# Shaping a minibinder for a DjlA domain

The target was a co-chaperone DjlA N-terminal domain-containing protein from Myxococcota.

Target sequence: MDVAERIKVIELIQAVIASDGVVAEEERAFLRRIVERFGLGTEYSEGHGDPSDAGRITSTLRALAPDVQARVMALLVDAAVADGRVRPQERAILLASAAALGIEADALEERISLRLKSSAPGG

Starting binder, 63 residues: SEYREMRRILRRNGGVPEDIIRAAYEEYEEFRRRNPGYSPARMAKIWMALALLAFLAHLPRSQ

Co-folded model of the target and the binder:
Amino acid sequence: MDVAERIKVIELIQAVIASDGVVAEEERAFLRRIVERFGLGTEYSEGHGDPSDAGRITSTLRALAPDVQARVMALLVDAAVADGRVRPQERAILLASAAALGIEADALEERISLRLKSSAPGG
Amino acid sequence: SEYREMRRILRRNGGVPEDIIRAAYEEYEEFRRRNPGYSPARMAKIWMALALLAFLAHLPRSQ
């Protein structure tokens, strides 16, 4: 993955944190800490871009290769369904992330459904 | 356990190594410990952000 794509994934991470409309100070400190711990300091910018502009975030992230988009969305859906259900707040995060990646809400709902079936006790 | 779930997610979607998975889970637990007023719904964004970061961190930097 090249540097430009890594920067776009970091912008998606910031969008996930900002998805409930507020970025608390403890969340800003958290981002700085984990960027340092995981060695991402050269890619990280402290959010001078305004994440509240979902249209700008979406257009930036649409440049990701389709296979990277698919991997990122699969990861997010799996993370959200981990306990066998998707809470409304988790669904809102997935919708915001899908918008940033240019994925339609109907396509997102299909992915959620499929992963809930595969992660739930079978019966 | 939540650790097993994070490991499953990260290995399934990127083959993320165990040391990166453990580091991501440690940061999740530390955030939860420091912020006990966060509801499970609010913690979800932390969980998802850490999964993305761990995925990104295991990938090679630009060549």
């Amino acid at each position: 993955m090249d540097v430009a794509e890594r920067i776009k994934v970091i912008e998606l991470i910031q969008a996930v944190i900002a998805s409930d409309g507020v970025v608390a100070e403890e969340e800003r400190a958290f981002l700085r800490r984990i960027v340092e711990r995981f060695g991402l300091g050269t890619e990280y910018s402290e959010g001078h871009g305004d994440p509240s502009d979902a249209g700008r975030i979406t257009s930036t992230l649409r440049a990701l290769a389709p296979d990277v988009q698919a991997r990122v969305m699969a990861l997010l859906v799996d993370a959200a369904v981990a306990d066998g259900r998707v809470r409304p707040q988790e669904r809102a995060i997935l919708l915001a992330s899908a918008a940033a990646l240019g994925i339609e809400a109907d396509a997102l709902e299909e992915r959620i459904s499929l992963r809930l079936k595969s992660s739930a006790p079978g019966g | 356990s939540e650790y097993r779930e994070m490991r499953r997610i990260l290995r399934r979607n990127g083959g993320v190594p165990e040391d990166i998975i453990r580091a991501a889970y440690e940061e999740y637990e530390e955030f939860r410990r420091r912020n006990p007023g966060y509801s499970p719904a609010r913690m979800a964004k932390i969980w998802m952000a850490l999964a993305l970061l761990a995925f990104l961190a295991h990938l090679p930097r630009s060549q």

The binder's third helix formed the center of the interface. Its M48, L52, L53 and L56 lay against a hydrophobic surface that included target I13, I34, L75 and L76, while its K45 paired with target D20 and E27. Helix 2 ran alongside target F30, R33, R37 and F38, and helix 1 reached target D78 and A79.

All structures and effects on binding here were computational predictions, never measurements. Each trial mutated the current lead, the best design so far, and was compared with it.

## Trial 1: I46M

Binder I46, in helix 3, rested against target F30. I46M was predicted to be favorable for binding and gave the new lead. Methionine kept F30 and also reached target I17 and E27, while binder A23 gained a backbone hydrogen bond to target R37. A flexible, unbranched chain may have let the helices settle better.

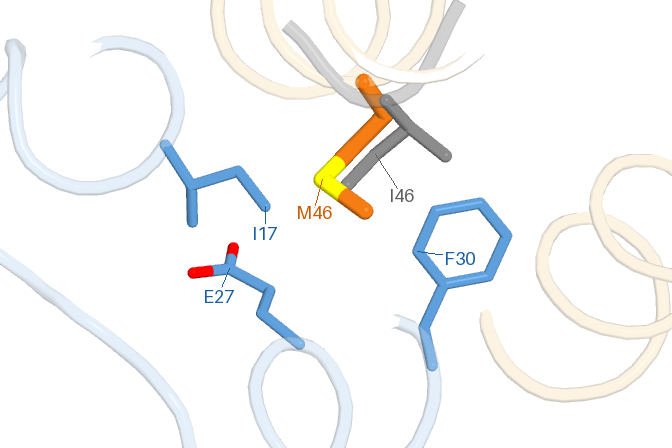
I46M beside target I17, E27 and F30, with the old side chain gray, the new one orange and target residues blue. Throughout, dashed lines are the polar contacts of just the one model drawn; only those that persist from model to model count as bonds in the text.

## Trial 2: I9V

Binder I9, in helix 1, leaned on target D78. Judged against the current lead, I9V conferred diminished predicted binding and was dropped. Valine touched both target D78 and A79, so the contacts offered no clear explanation.

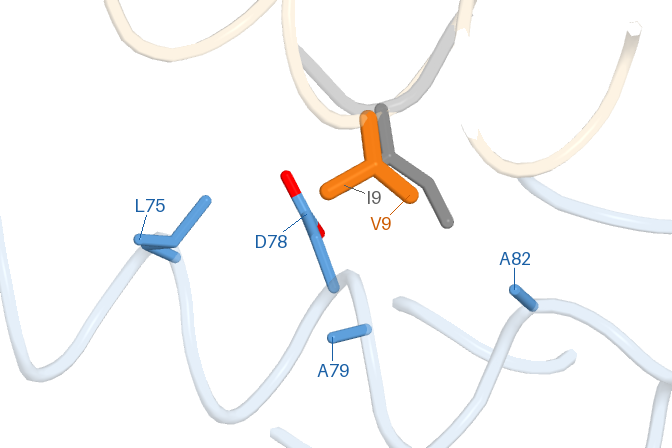
I9V with target L75, D78, A79 and A82.

## Trial 3: I9V, F31V, P60V

Binder I9 touched target D78, F31 in helix 2 covered target E26, E27 and F30, and P60 in the tail made a backbone hydrogen bond with target M1. Predicted affinity came back essentially flat, and the lead stood. V9 added target A79, V31 kept only target F30, and V60 met target R6 instead. The effects may have been small or may have offset one another.

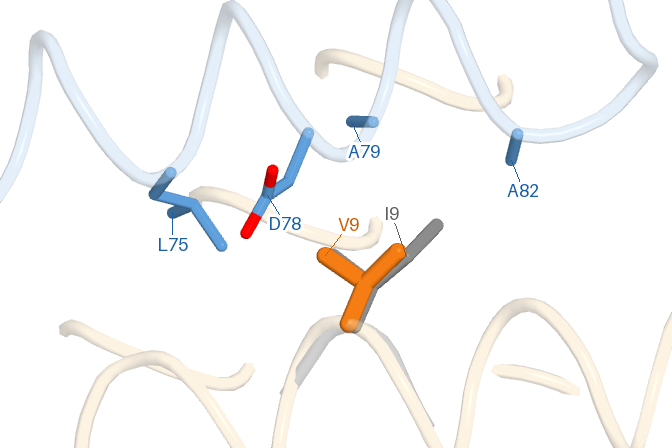
I9V with target L75, D78, A79 and A82.

## Trial 4: E26Y, P40W, L52Y

Binder E26, in helix 2, formed a salt bridge with target R37. In helix 3, P40 grazed target R87, and L52 nestled against target L12, I13 and L76. I'd call this set a heavy loser for predicted binding, and it was discarded. Y26 only brushed R37, W40 found no stable partner, and Y52 spread onto target V9, V72 and L75. A large ring with a hydroxyl may have suited that hydrophobic site poorly, though no mutation was isolated.

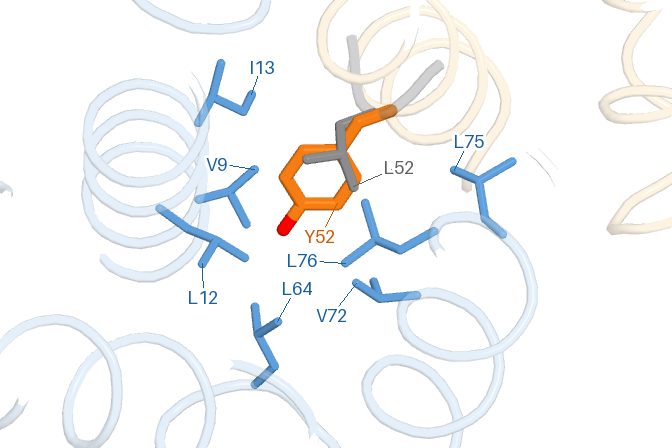
L52Y among target V9, L12, I13, L64, V72, L75 and L76.

## Trial 5: E5D

Binder E5, in helix 1, skimmed target A82. E5D was computed to be unfavorable for binding and was set aside. The shorter acid skimmed A82 too. Binder A23 lost its hydrogen bond to target R37, but nothing local explained the decline.

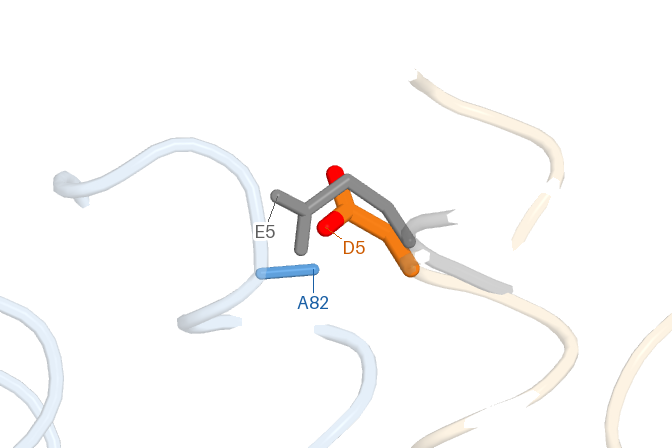
E5D near target A82.

## Trial 6: A23Y

Binder A23, in helix 2, sat against target R37 and F38, with its backbone hydrogen-bonded to R37. Relative to the current lead, A23Y greatly diminished predicted binding and was rejected. Tyrosine kept only a contact with R37, and neighboring binder A24 and E26 lost their holds on target F38 and R37, respectively. The ring probably wedged helix 2 away.

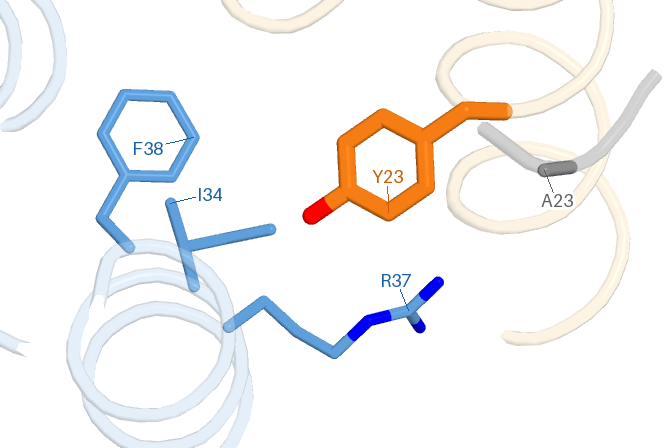
A23Y with target I34, R37 and F38.

## Trial 7: E5D, I9V, F31V

Binder E5 lay at the edge of target A82, I9 touched target D78, and F31 covered target E26, E27 and F30. Predicted affinity went up, and all three mutations entered the lead. D5 settled against A82, V9 added target A79, and V31 kept F30. Binder R8 gained a hydrogen bond to the backbone of target A82, and binder R34 a salt bridge with target E26.

E5D and I9V had each lowered predicted binding alone. Together, the shorter side chains may have let helix 1 sit closer, but F31V was never tested alone, so the credit belonged to the combination.

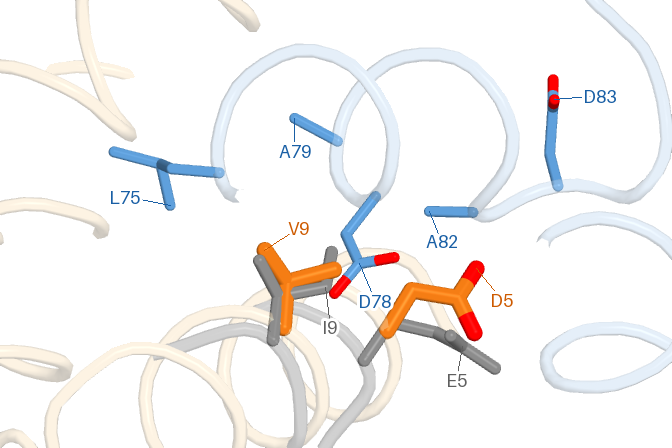
I9V and E5D with target L75, D78, A79, A82 and D83.

## Trial 8: R8H, R12M, A41V

In helix 1, binder R8 hydrogen-bonded to the backbone of target A82, and R12 grazed target D78. Binder A41, in helix 3, brushed target Q89. I'd rate this trio a major loser for predicted binding, leaving the lead unchanged. V41 made fuller contact with Q89, but neither H8 nor M12 engaged the target consistently. Removing both arginines may have loosened helix 1 from this acidic edge.

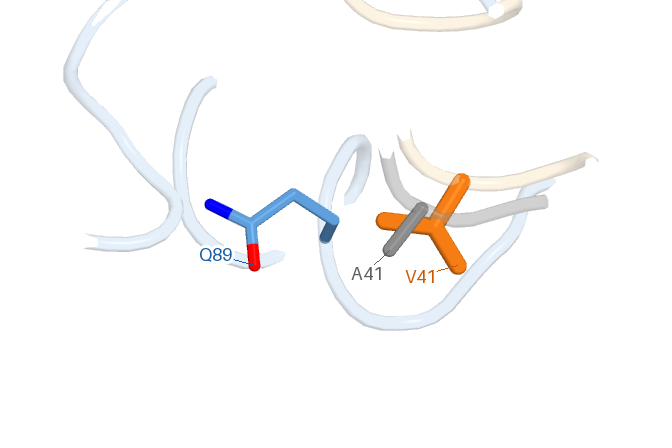
A41V beside target Q89.

## Trial 9: R12W, K45D, R61Q

Binder R12 lightly touched target D78. K45 formed salt bridges with target D20 and E27 and hydrogen bonds to the backbone of target I17 and V22. R61, in the tail, lay near target R6 and bonded to the backbone of target G39. The set was predicted to be strongly unfavorable for binding and was discarded. No reliable bound arrangement emerged, so new contacts could not be read. An aspartate facing two target acids was a plausible, unisolated cause.

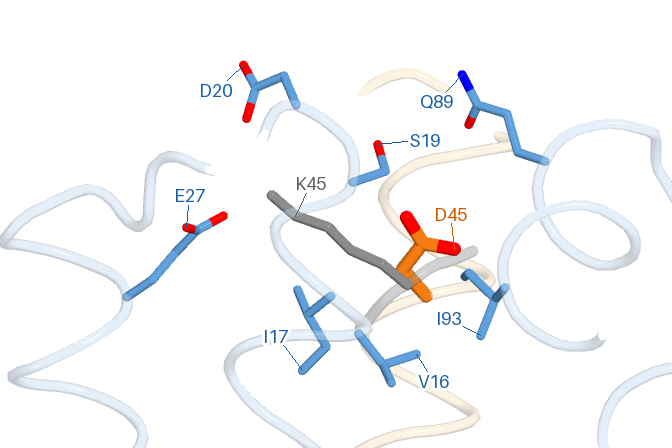
K45D with target V16, I17, S19, D20, E27, Q89 and I93.

## Trial 10: K45A, L52Q, R61V

Binder K45 bridged target D20 and E27, L52 lay among target L12, I13, V72 and L76, and R61 bonded to the backbone of target G39. Against the current lead, these mutations sharply diminished predicted binding, and none was kept. The binder again could not be placed with confidence. Removing a charged anchor while putting a polar amide in the hydrophobic center may have been too costly.

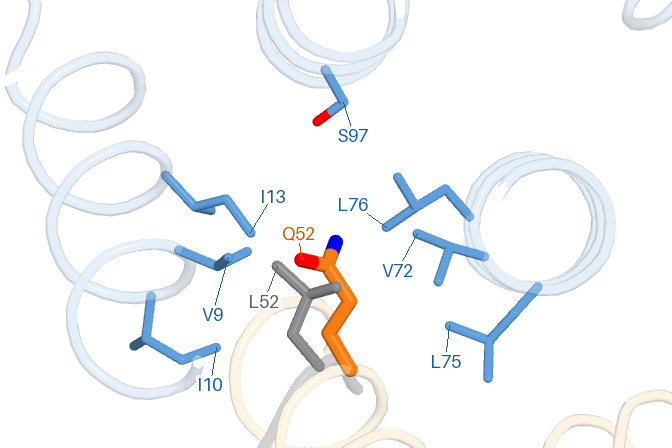
L52Q among target V9, I10, I13, V72, L75, L76 and S97.

## Trial 11: E26V

Binder E26 paired with target R37. With E26V, predicted affinity stayed about level, and the lead was retained. Valine made only glancing contact with R37. The salt bridge apparently contributed little, as is common where water competes for the charges.

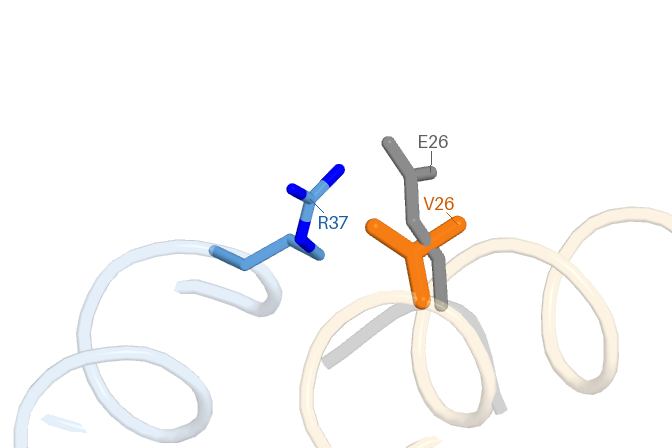
E26V beside target R37.

## Trial 12: A49V

Binder A49, in the middle of helix 3, faced target I17. I'd call A49V a loser by a wide margin for predicted binding, and it was dropped. Valine added target V16, but helix 2 gave up contacts with target E26 and R33. There was probably too little room for a branched side chain, so the gain displaced contacts elsewhere.

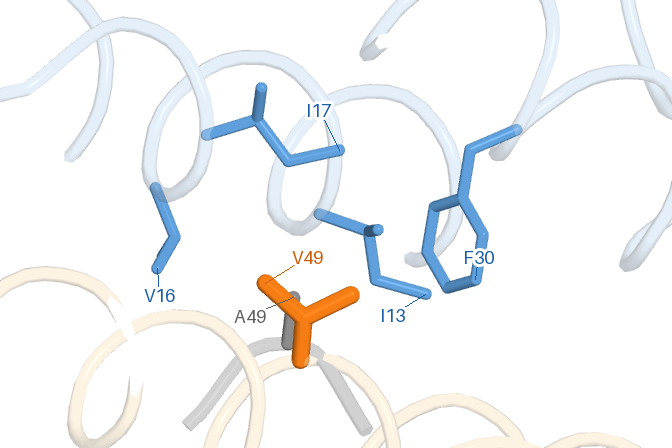
A49V with target I13, V16, I17 and F30.

## Trial 13: K45L

Binder K45 engaged target D20 and E27 and the backbone of target I17 and V22. K45L was modelled as unfavorable for binding and was not kept. Leucine lay against target D20 and Q89 but could form neither salt bridges nor side-chain hydrogen bonds. Binder R42 picked up a bridge to target D20, apparently without compensating. This single change suggested that the site needed lysine's positive tip.

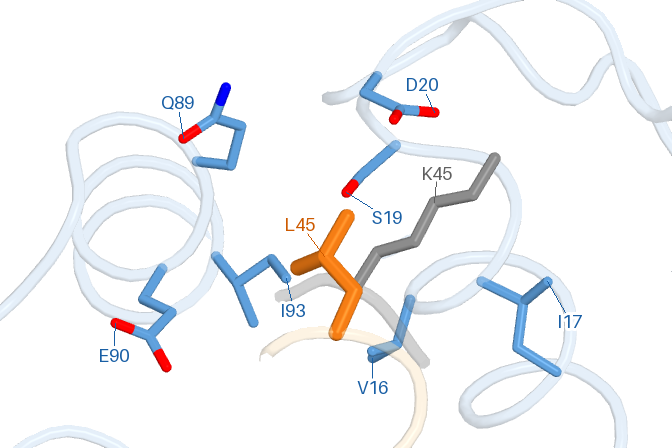
K45L with target V16, I17, S19, D20, Q89, E90 and I93.

## Trial 14: P17S

Binder P17, in the loop before helix 2, had no lasting contact with the target. Judged against the current lead, P17S conferred improved predicted binding and was carried forward. Serine also stayed clear of the target, so contacts did not explain the gain. It may have relaxed the loop or capped the start of the helix.

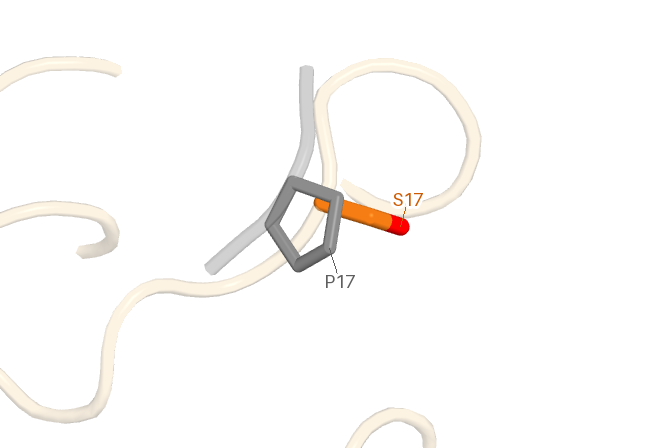
P17S, with no target residue close enough to be drawn.

## Trial 15: A51T

Binder A51, in helix 3, rested on target L75. Predicted affinity fell steeply with A51T, so alanine stayed. Threonine also reached target A79, while binder A23 lost target R37 and binder E27 lost a contact with target R33. A branched, partly polar side chain at this close hydrophobic spot probably shifted the binder.

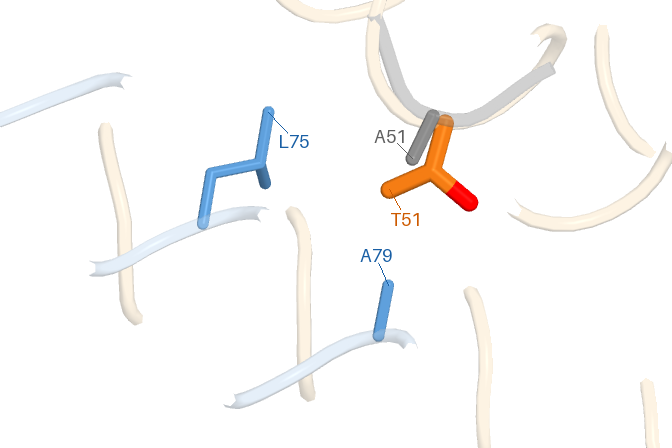
A51T against target L75 and A79.

## Trial 16: E26R

Binder E26 still formed its salt bridge with target R37. I'd call E26R a loser for predicted binding, and the lead stood. Arginine found no consistent partner, and binder A23 and A24 slipped off target R37 and F38, respectively. Since valine had been tolerated here, repulsion from R37 was a likelier cause than the missing bridge.

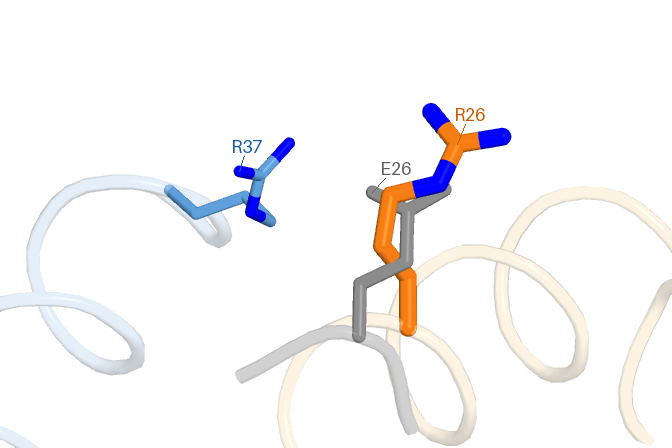
E26R near target R37.

## Trial 17: V9I, K45L, R61A

Binder V9 touched target D78 and A79, and K45 bridged target D20 and E27. R61 lay against target R6, bonded to the backbone of target G39 and paired with target E43. The combination was predicted to be very unfavorable for binding and was rejected. I9 kept only D78, L45 touched target D20 and Q89 without charge pairing, and A61 merely brushed target M1 and R6. K45L alone had cost less in an earlier lead, suggesting that V9I, R61A or both added to the loss.

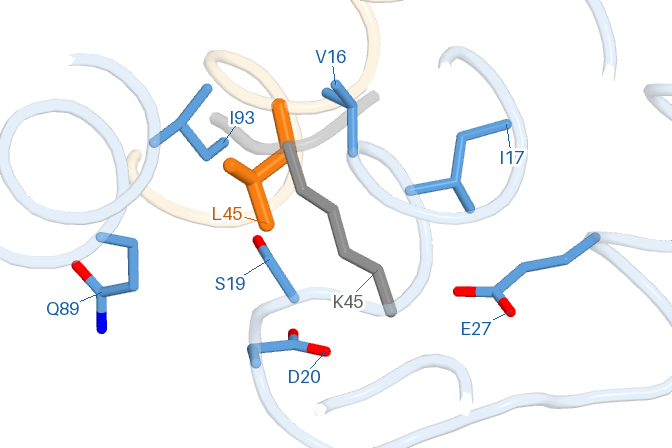
K45L with target V16, I17, S19, D20, E27, Q89 and I93.

## Trial 18: M46I

Binder M46 lay against target E27 and F30. Compared with the current lead, reverting to isoleucine diminished predicted binding, so methionine remained. Isoleucine touched the same residues, but binder A23 lost its hydrogen bond to target R37 and binder A24 left target F38. This mirrored trial 1, suggesting that methionine helped through the seating of helix 2.

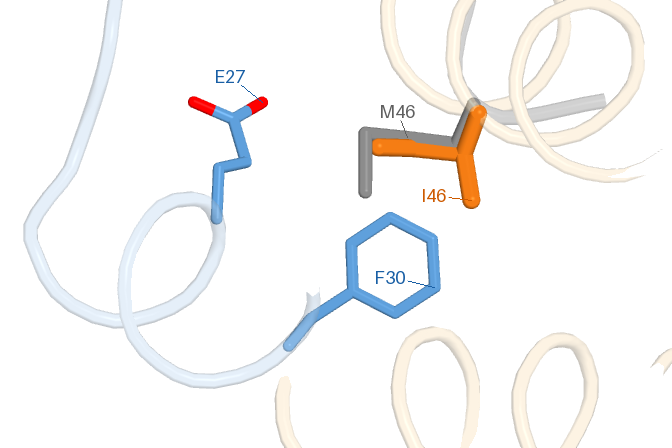
M46I with target E27 and F30.

## Trial 19: A23N

Binder A23 sat against target R37 and F38, hydrogen-bonding to R37 through its backbone. Predicted affinity was roughly unchanged by A23N, which was not adopted. Asparagine preserved these contacts and added a side-chain hydrogen bond to R37. The site apparently had room for a modest side chain, unlike tyrosine, but the extra bond brought no clear benefit.

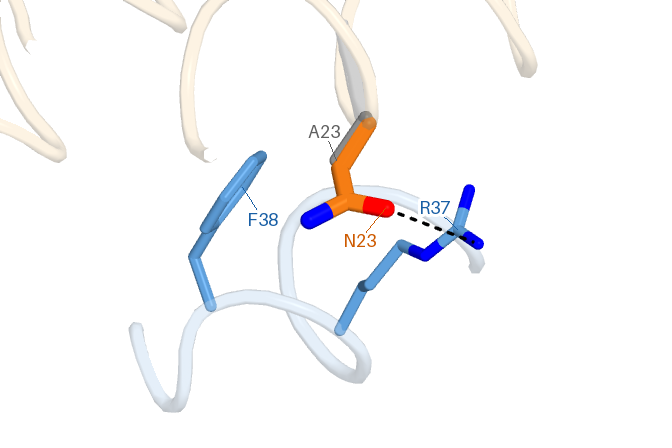
A23N beside target R37 and F38.

## The final design

The best design came from trial 14 and carried E5D, I9V, P17S, F31V and I46M. It was predicted to bind far better than the start, with a confidently modelled interface.

Final sequence: SEYRDMRRVLRRNGGVSEDIIRAAYEEYEEVRRRNPGYSPARMAKMWMALALLAFLAHLPRSQ

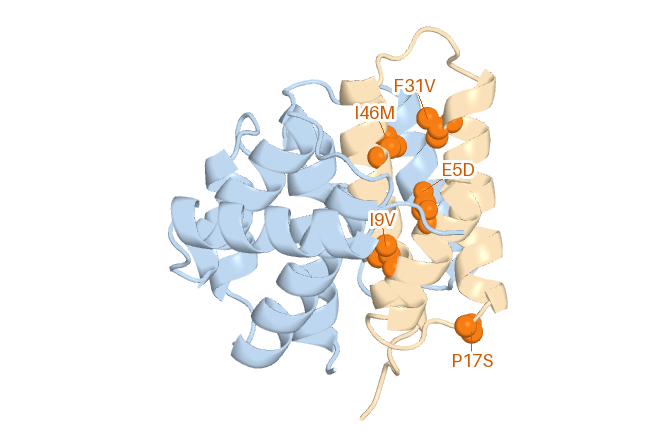
The whole final complex, with the target pale blue, the binder pale orange and side chains that differ from the start as orange spheres.

## What the predictions favor

The predictions favored a closely fitted hydrophobic helix, with binder M48, L52, L53 and L56 covering the surface around target I13, I34, L75 and L76. Of these, only L52 was varied, and its polar and aromatic replacements fared badly, always alongside other mutations. Binder positions 49 and 51 preferred alanine to the branched residues tried. Position 46 preferred methionine to isoleucine against target F30, and position 45 preferred lysine at target D20 and E27.

Near target R37 and F38, binder position 23 accepted alanine or asparagine, and position 26 glutamate or valine. Binder D5, V9 and V31 were favored as a set, and S17 helped without touching the target. Arginines at binder positions 8, 12 and 61 looked worth keeping, though none was tested alone.

The changes to avoid were added bulk at binder positions 49 and 51, a large ring at 23, a positive charge at 26 facing target R37, and loss of the positive charge at 45.